Tuning a minibinder against Vibrio YggX

The target was the Fe(2+)-trafficking protein YggX from Vibrio: MKTILCAKYGKELEALPKPPIKGELGEKVYQKLSAKGWRLWQMCQTIIINDQGLNLMEDGAIAHVMESLSEFLESNEIEKELLNKLVKQDVELPDDLLAIAKERGLLDESDDKKLEPEDMFYEA

The starting design was a 66-residue minibinder: SYMRNRRLLEAAKARVAGAPEELRRQNPDLFRDRPNIAPSDEVGQQALLNKIVPFLIDLYQAERAQ

Backbone model:
Amino acid sequence: MKTILCAKYGKELEALPKPPIKGELGEKVYQKLSAKGWRLWQMCQTIIINDQGLNLMEDGAIAHVMESLSEFLESNEIEKELLNKLVKQDVELPDDLLAIAKERGLLDESDDKKLEPEDMFYEA
Amino acid sequence: SYMRNRRLLEAAKARVAGAPEELRRQNPDLFRDRPNIAPSDEVGQQALLNKIVPFLIDLYQAERAQ
């Protein structure tokens, strides 16, 4: 099984078996992201599409997704709402995103300090 | 979020239906005739989007190369 130093998780993780998209952007993904890192991107991708109301029939929407992926590959910056939604989906975060989530109170308050009636399991 | 994901999938399917035969053959899972391909929950919708968006990027790039 092939491994790669994942640009997002900062450790050796299982590599993607092939570039997930064609062209230079796909090769960059293949060289920089583990399979786990790609799955993290796919969660971000869906949130971005939904939150920004992107219409996948439009070339502009596809180009925006591609630009967002390129930024994901090169930067650890993340929108607050995107990070909040990743935390709520119980996605295992890289250390730097985990630190940002902790700084913003997304982990400590949801884990053990508040009893919130908004918990779906608790409400049911 | 369920209703928004469903609208996204319908738009993606419409664009996929117009894809060149070569790209369609390279992505057989997207072009299977399956009545149950419209997932009813967010997990299934996420899985379908994970397959469709890379294909749409490939299609977009192929169209620009022409």

The site on the target combined a helical stretch from Gln42 to Asn50, a loop carrying Leu56 and Met57, a helix bearing Ile62 and Met66, and a loop around Ile21 and Lys22. The binder met it mainly with helices 1 and 3. All structures and outcomes here were computed, and none was measured in a lab. Each mutant was built on, and compared with, the best design so far, whose changes it inherited.

1. Once p.Arg15Phe/p.Asn50Gln/p.Asp58Gly was introduced, the predicted interaction weakened sharply. Binder Arg15, in helix 1, had formed a salt bridge with target Asp59 and hydrogen bonds to the target's Leu56 and Met57 backbone, which phenylalanine cannot do. In helix 3, Asn50 had rested on target Gln42 and Asp58 on target Lys22. The mutant had no reliable placement, leaving the cause unresolved.

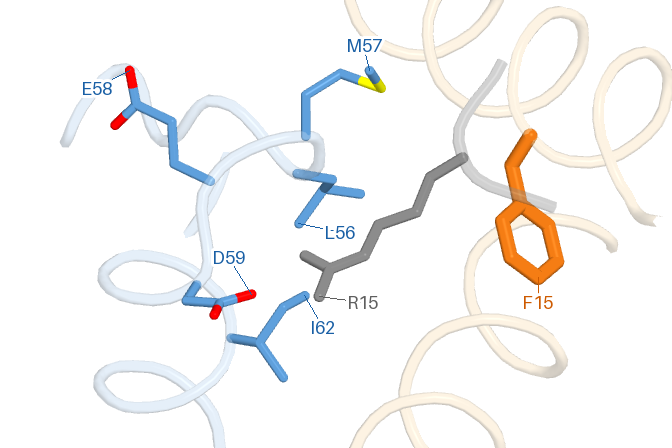
p.Arg15Phe overlaid on the earlier pose near target Leu56, Met57 and Asp59, with the old side chain gray, the new one orange and target residues blue. The close-ups each come from a single predicted structure, whose polar contacts are dashed; the text follows the consensus of the predictions, so the two can differ.

2. For p.Asn5His/p.Leu8Ile/p.Tyr60Asn, predicted affinity was essentially unaltered. In helix 1, position 5 lost its hydrogen bond to target Asn50, and position 8 moved from target Ile49 to Leu56. The smaller Asn60, in helix 3, still reached target Ile62 and Met66, though not Asp59.

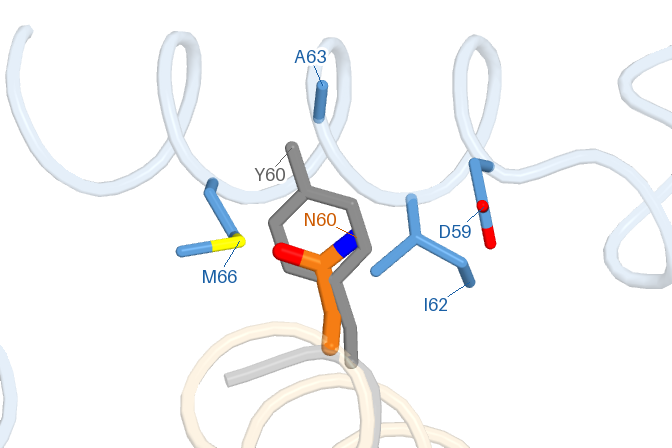
p.Tyr60Asn with target Asp59, Ile62 and Met66.

3. With p.Ala14Ile, modelled binding held steady. Both side chains lay against target Met57, so extra bulk at this helix 1 position found no new partner.

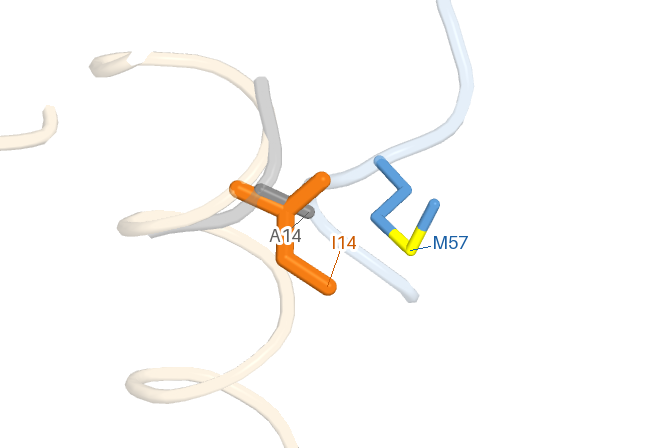
p.Ala14Ile with target Met57.

4. The predicted verdict on p.Ala12Met/p.Asn50Ser/p.Glu63Met was neutral. Binder position 12 left target Leu56, and Ser50 only grazed target Gln42. Replacing Glu63 removed a negative charge near target Asp59, while binder Leu8 picked up target Leu56. Gains and losses may have cancelled.

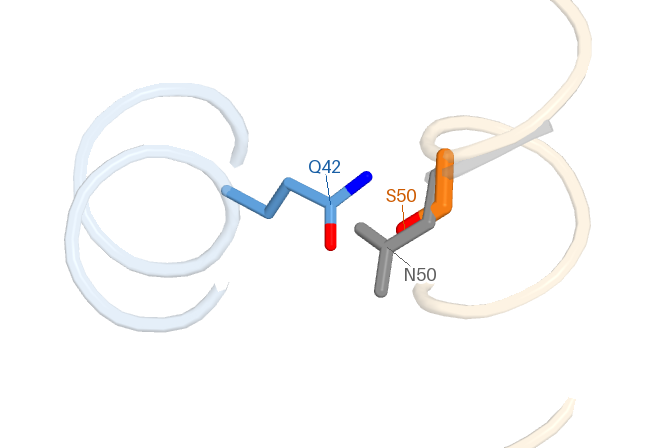
p.Asn50Ser with target Gln42.

5. Once p.Asn50Phe/p.Ile57Val/p.Tyr60Ile/p.Gln61Ser was in place, the computed interaction weakened greatly. These helix 3 changes put a large ring where target Gln42 had met asparagine and shrank three side chains that had covered target Met66. Either could have hurt, but no dependable pose emerged to tell.

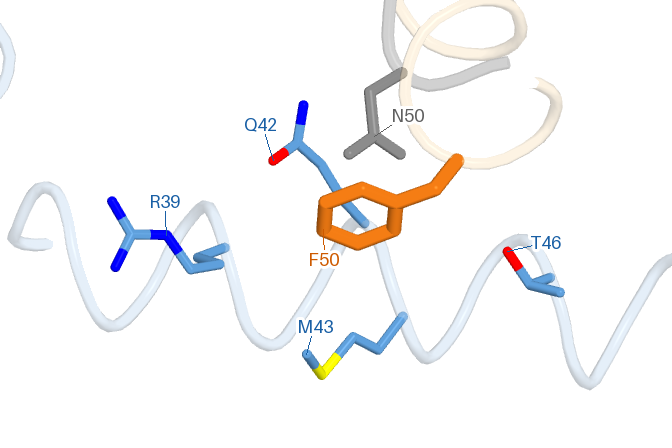
p.Asn50Phe with target Arg39, Gln42, Met43 and Thr46.

6. Expected affinity for p.Gln26Lys was about the same. This helix 2 position traded a hydrogen bond to target Lys22 for a positive charge beside it. Two flexible lysines can probably avoid each other at little cost.

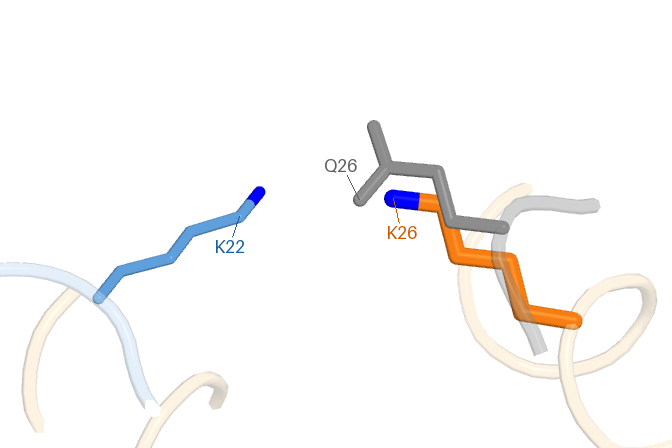
p.Gln26Lys with target Lys22.

7. With p.Pro54Ala, modelled binding rose, and the change was kept. Proline had only brushed target Pro20, Ile21 and Trp38, and alanine brushed just the first two. The likelier benefit lay within helix 3, since proline lacks the backbone NH that a helix needs for hydrogen bonding. Helix 1 contacts also rearranged: binder Arg4 took over from Asn5 in bonding to target Asn50, while Leu8 and Ala11 settled on target Leu56 and Met57.

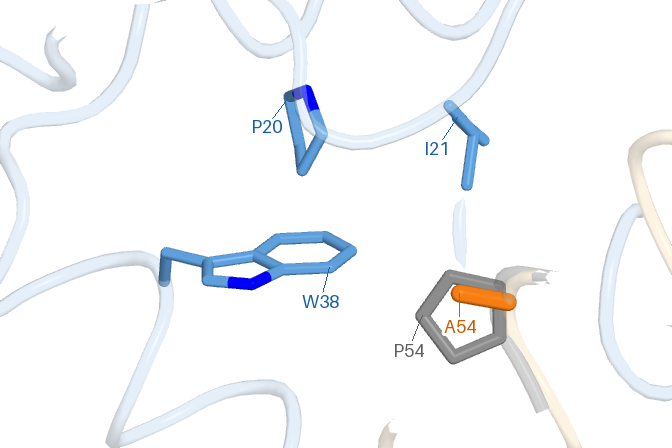
p.Pro54Ala with target Pro20, Ile21 and Trp38.

8. The predicted verdict on p.Asp58Ser was a loss. Serine preserved both the packing against target Lys22 and the hydrogen bond to its backbone. What went missing was the negative charge, which plausibly attracted that lysine.

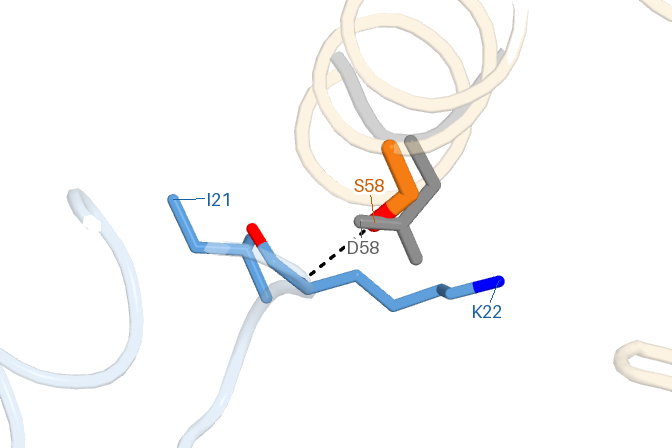
p.Asp58Ser with target Ile21 and Lys22.

9. Once p.Leu49Met/p.Asn50Tyr/p.Val53Asn was introduced, the predicted interaction became far weaker. Binder Leu49 had lightly touched target Thr46 and Leu56, Asn50 had met target Gln42, and Val53 had sat against target Gln45. A bulky ring and a newly polar residue may have fitted this face of helix 3 poorly, but the pose was too uncertain to say.

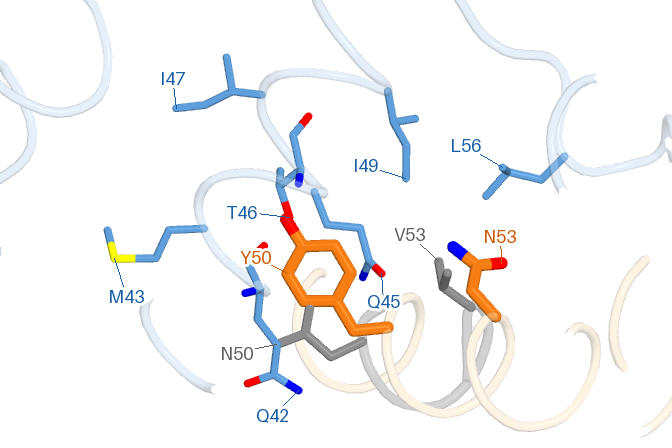
p.Val53Asn and p.Asn50Tyr overlaid on the earlier pose near target Gln42, Gln45 and Thr46.

10. For p.Gln46Ser/p.Ala54Met/p.Gln61Asn/p.Glu63Arg, computed affinity hardly moved. Along helix 3, Ser46 kept the hydrogen bond to target Thr46, and Met54 leaned into target Pro20, Ile21 and Trp38. Asn61, however, lost the bond to the target's Lys22 backbone and nearly let go of Met66, perhaps offsetting that packing. Arg63 found no lasting partner.

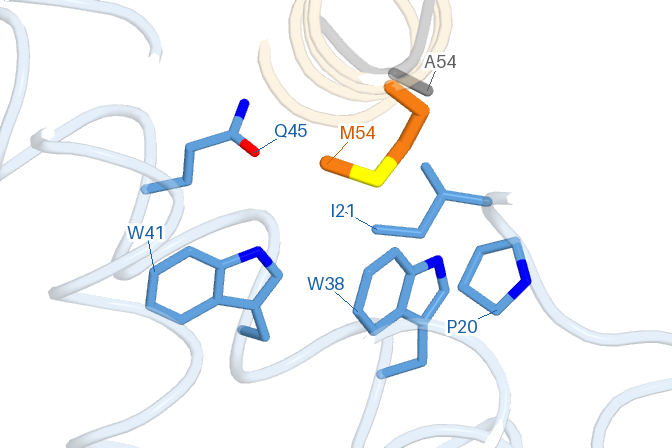
p.Ala54Met with target Pro20, Ile21 and Trp38.

11. With p.Arg6Leu/p.Leu49Phe/p.Ile57Met, modelled binding rose, and all three changes were carried forward. Binder Phe49 pressed against target Thr46, Ile49 and Leu56, where leucine had made only glancing contact. Binder Met57 retained target Ile21 and Met66 and added Val65, while position 6 stayed off the interface. Fuller hydrophobic packing was the likely reason, though no change was tested alone.

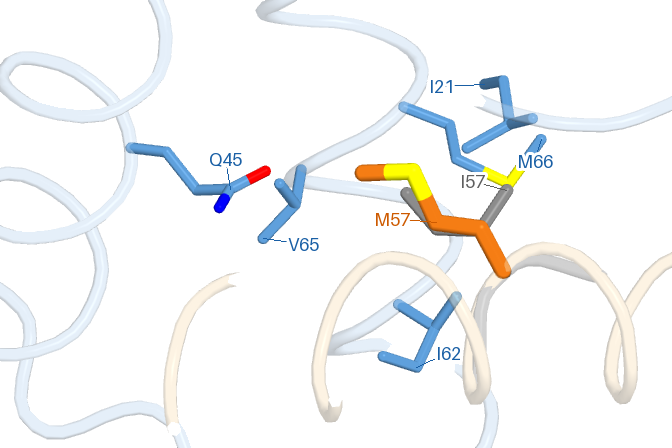
p.Ile57Met with target Ile21, Val65 and Met66.

12. The predicted verdict on p.Glu22Trp/p.Gln46Tyr/p.Phe49Asn was a heavy loss. Binder position 22, in helix 2, gave up a salt bridge to target Lys22, and Tyr46 bonded to the target's Met43 backbone instead of Thr46. Small, polar Asn49 abandoned the patch that phenylalanine had covered, and the binder shifted.

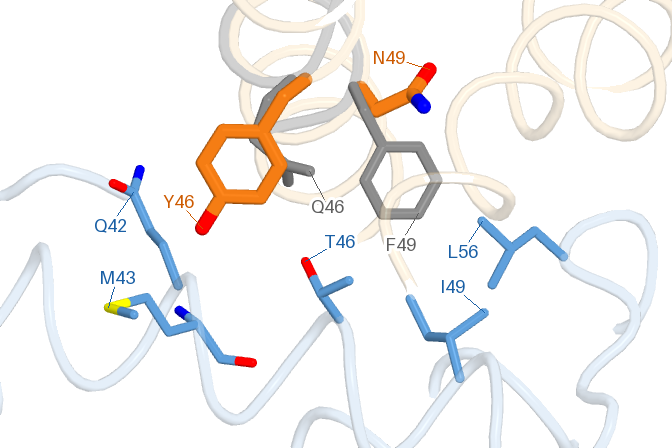
p.Gln46Tyr and p.Phe49Asn with target Met43, Thr46, Ile49 and Leu56.

13. Once p.Ala11Gly/p.Lys13Glu/p.Val53Ile was made, the computed interaction weakened severely. Binder Ile53 added target Ile49 and Leu56 to its contact with Gln45, but helix 1 loosened. Gly11 scarcely reached target Met57, and binder Arg4 and Leu8 lost their partners. Position 13 had no steady contact either way. Glycine and the charge reversal could each have unsettled that helix.

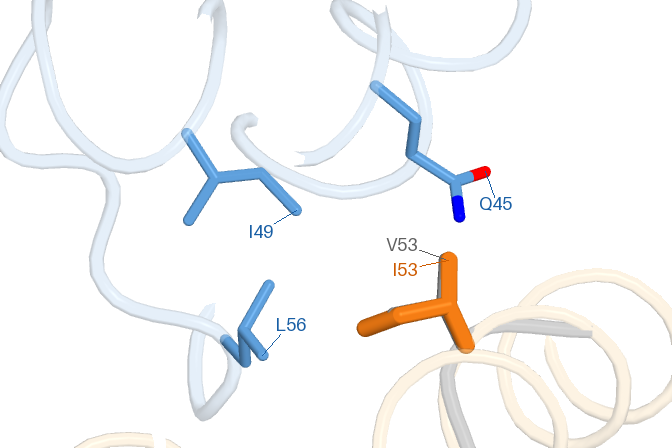
p.Val53Ile with target Gln45, Ile49 and Leu56.

14. Expected affinity for p.Ser40Asp was compromised. Neither residue at this binder loop position held a contact with the target, so the interface offered no explanation.

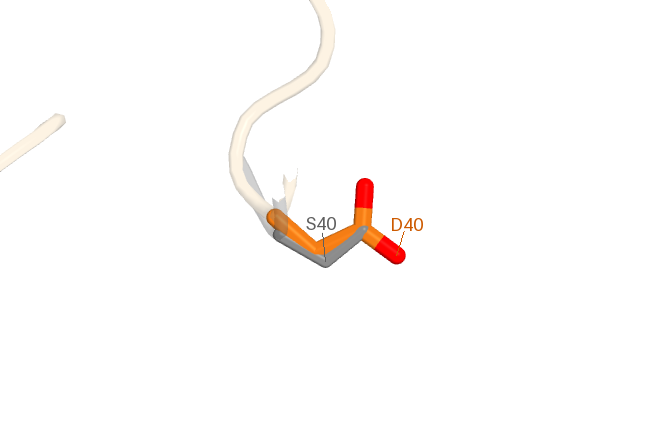
p.Ser40Asp, with no target residue close enough to draw.

15. With p.Asp58Asn, modelled binding dropped steeply. Asparagine is nearly the shape of aspartate and kept the same contacts with target Lys22, although binder Leu8 slipped off target Met57. As with serine, the result suggested that the charge itself mattered.

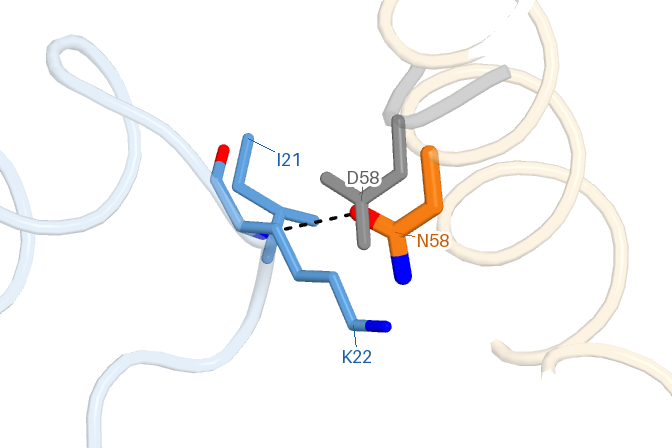
p.Asp58Asn with target Ile21 and Lys22.

16. The predicted verdict on p.Ala11Gly/p.Arg15Tyr/p.Leu23Phe/p.Phe49Trp was a large loss. Binder Gly11 again drew back from target Met57, Tyr15 could not sustain the salt bridge to target Asp59, and Phe23 left target Lys22. Binder Trp49, despite its size, retained only target Ile49. The whole pose moved, so no one change could be blamed.

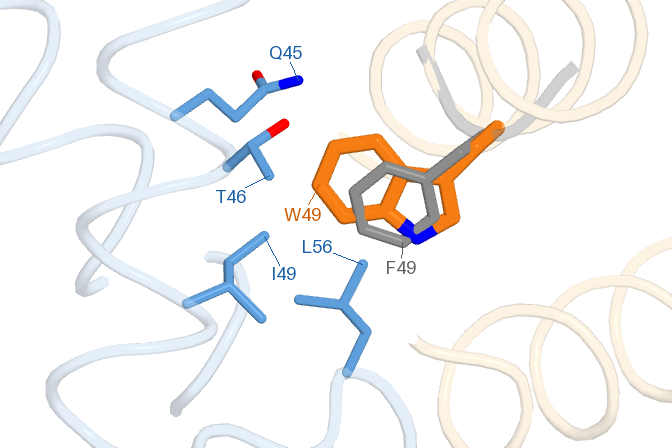
p.Phe49Trp with target Thr46, Ile49 and Leu56.

17. Once p.Gln46Glu/p.Val53Ser/p.Asp58Thr/p.Gln61Lys was introduced, the predicted interaction weakened drastically, and the binder had no trustworthy placement. The changes altered the partners of target Thr46 and Gln45 and, beside target Lys22, removed a negative charge while adding a positive one. Repulsion there may have contributed.

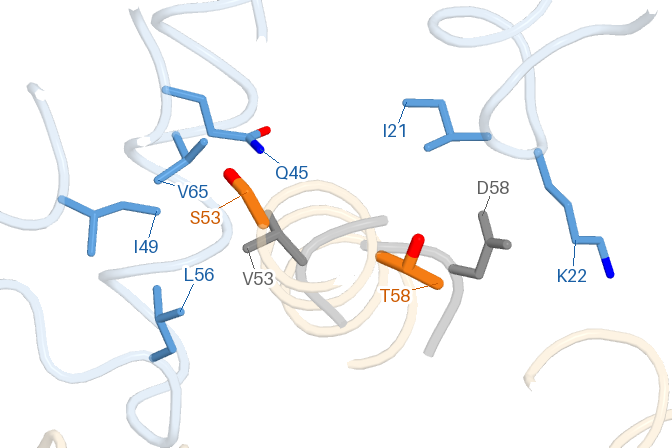
p.Val53Ser and p.Asp58Thr overlaid on the earlier pose near target Lys22 and Gln45.

18. For p.Val16Ala/p.Phe31Met/p.Val43Glu/p.Gln61Met, computed affinity improved, and the set was kept. Only position 61 steadily touched the target. Methionine gave up glutamine's hydrogen bond to the target's Lys22 backbone but nestled against Ile21, Lys22 and Met66. A flexible nonpolar chain seemed to suit that surface, although the other three changes may have helped indirectly.

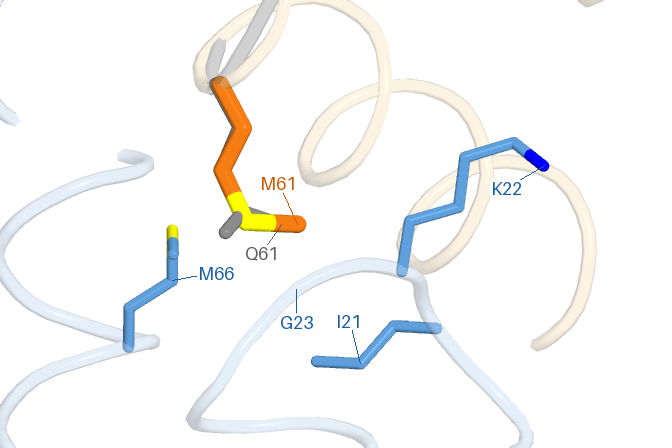
p.Gln61Met with target Ile21, Lys22 and Met66.

19. With p.Lys13Glu, modelled binding fell sharply. Neither side chain had a steady partner, and the only contact lost was binder Leu8 against target Met57. The effect may have involved helix 1 positioning or overall charge. It also meant that this change could account for much of mutant 13's loss.

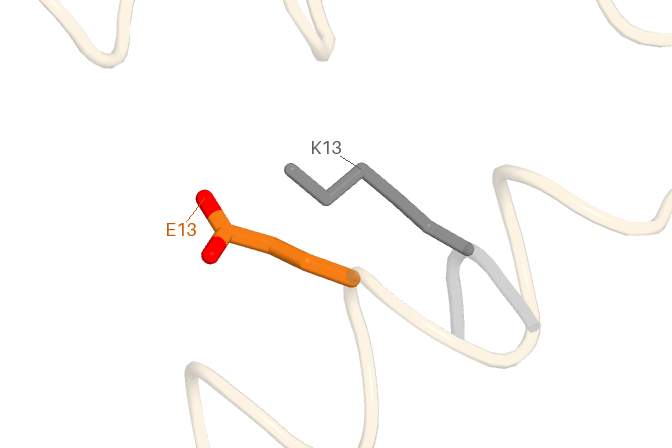
p.Lys13Glu, with the old binder overlaid on the new pose and no target residue close enough to draw.

The best design overall was mutant 18, which had a confidently modelled interface and was predicted to bind far better than the start. It carried p.Arg6Leu/p.Val16Ala/p.Phe31Met/p.Val43Glu/p.Leu49Phe/p.Pro54Ala/p.Ile57Met/p.Gln61Met.

Its sequence was: SYMRNLRLLEAAKARAAGAPEELRRQNPDLMRDRPNIAPSDEEGQQALFNKIVAFLMDLYMAERAQ

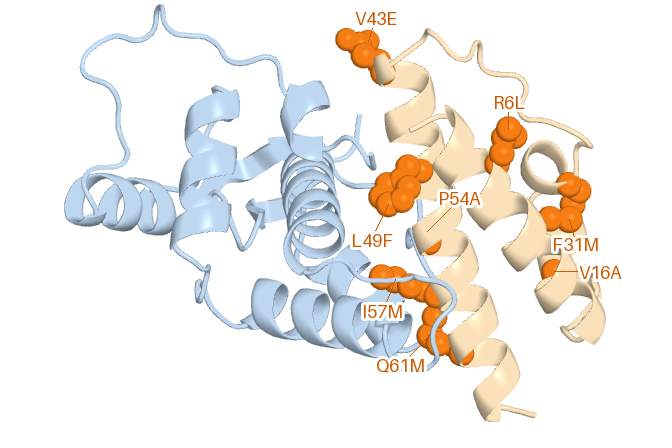
The final complex, with the target pale blue, the binder pale orange and side chains that differ from the start as orange spheres.

Against this target, the predictions favored a proline-free helix 3 with well-fitted hydrophobic side chains. Binder Phe49 covered target Ile49 and Leu56, while binder Met57 and Met61, alongside Tyr60, covered the patch formed by target Ile21, Ile62, Val65 and Met66. Those three replacements arrived with other changes, so their individual worth remained an inference. Binder Gln46, Asn50 and Val53 met target Thr46, Gln42 and Gln45. In helix 1, Arg4 bonded to target Asn50, and Leu8 and Ala11 held the target's Leu56–Met57 loop.

The clearest single-position preferences were alanine over proline at binder position 54, aspartate at 58 beside target Lys22, and lysine over glutamate at 13. Aspartate at 40 was also disfavored. With less certainty, since they appeared only in combinations, the predictions argued against glycine at 11, aromatic rings at 15 or 50, asparagine or tryptophan at 49, and polar residues at 53.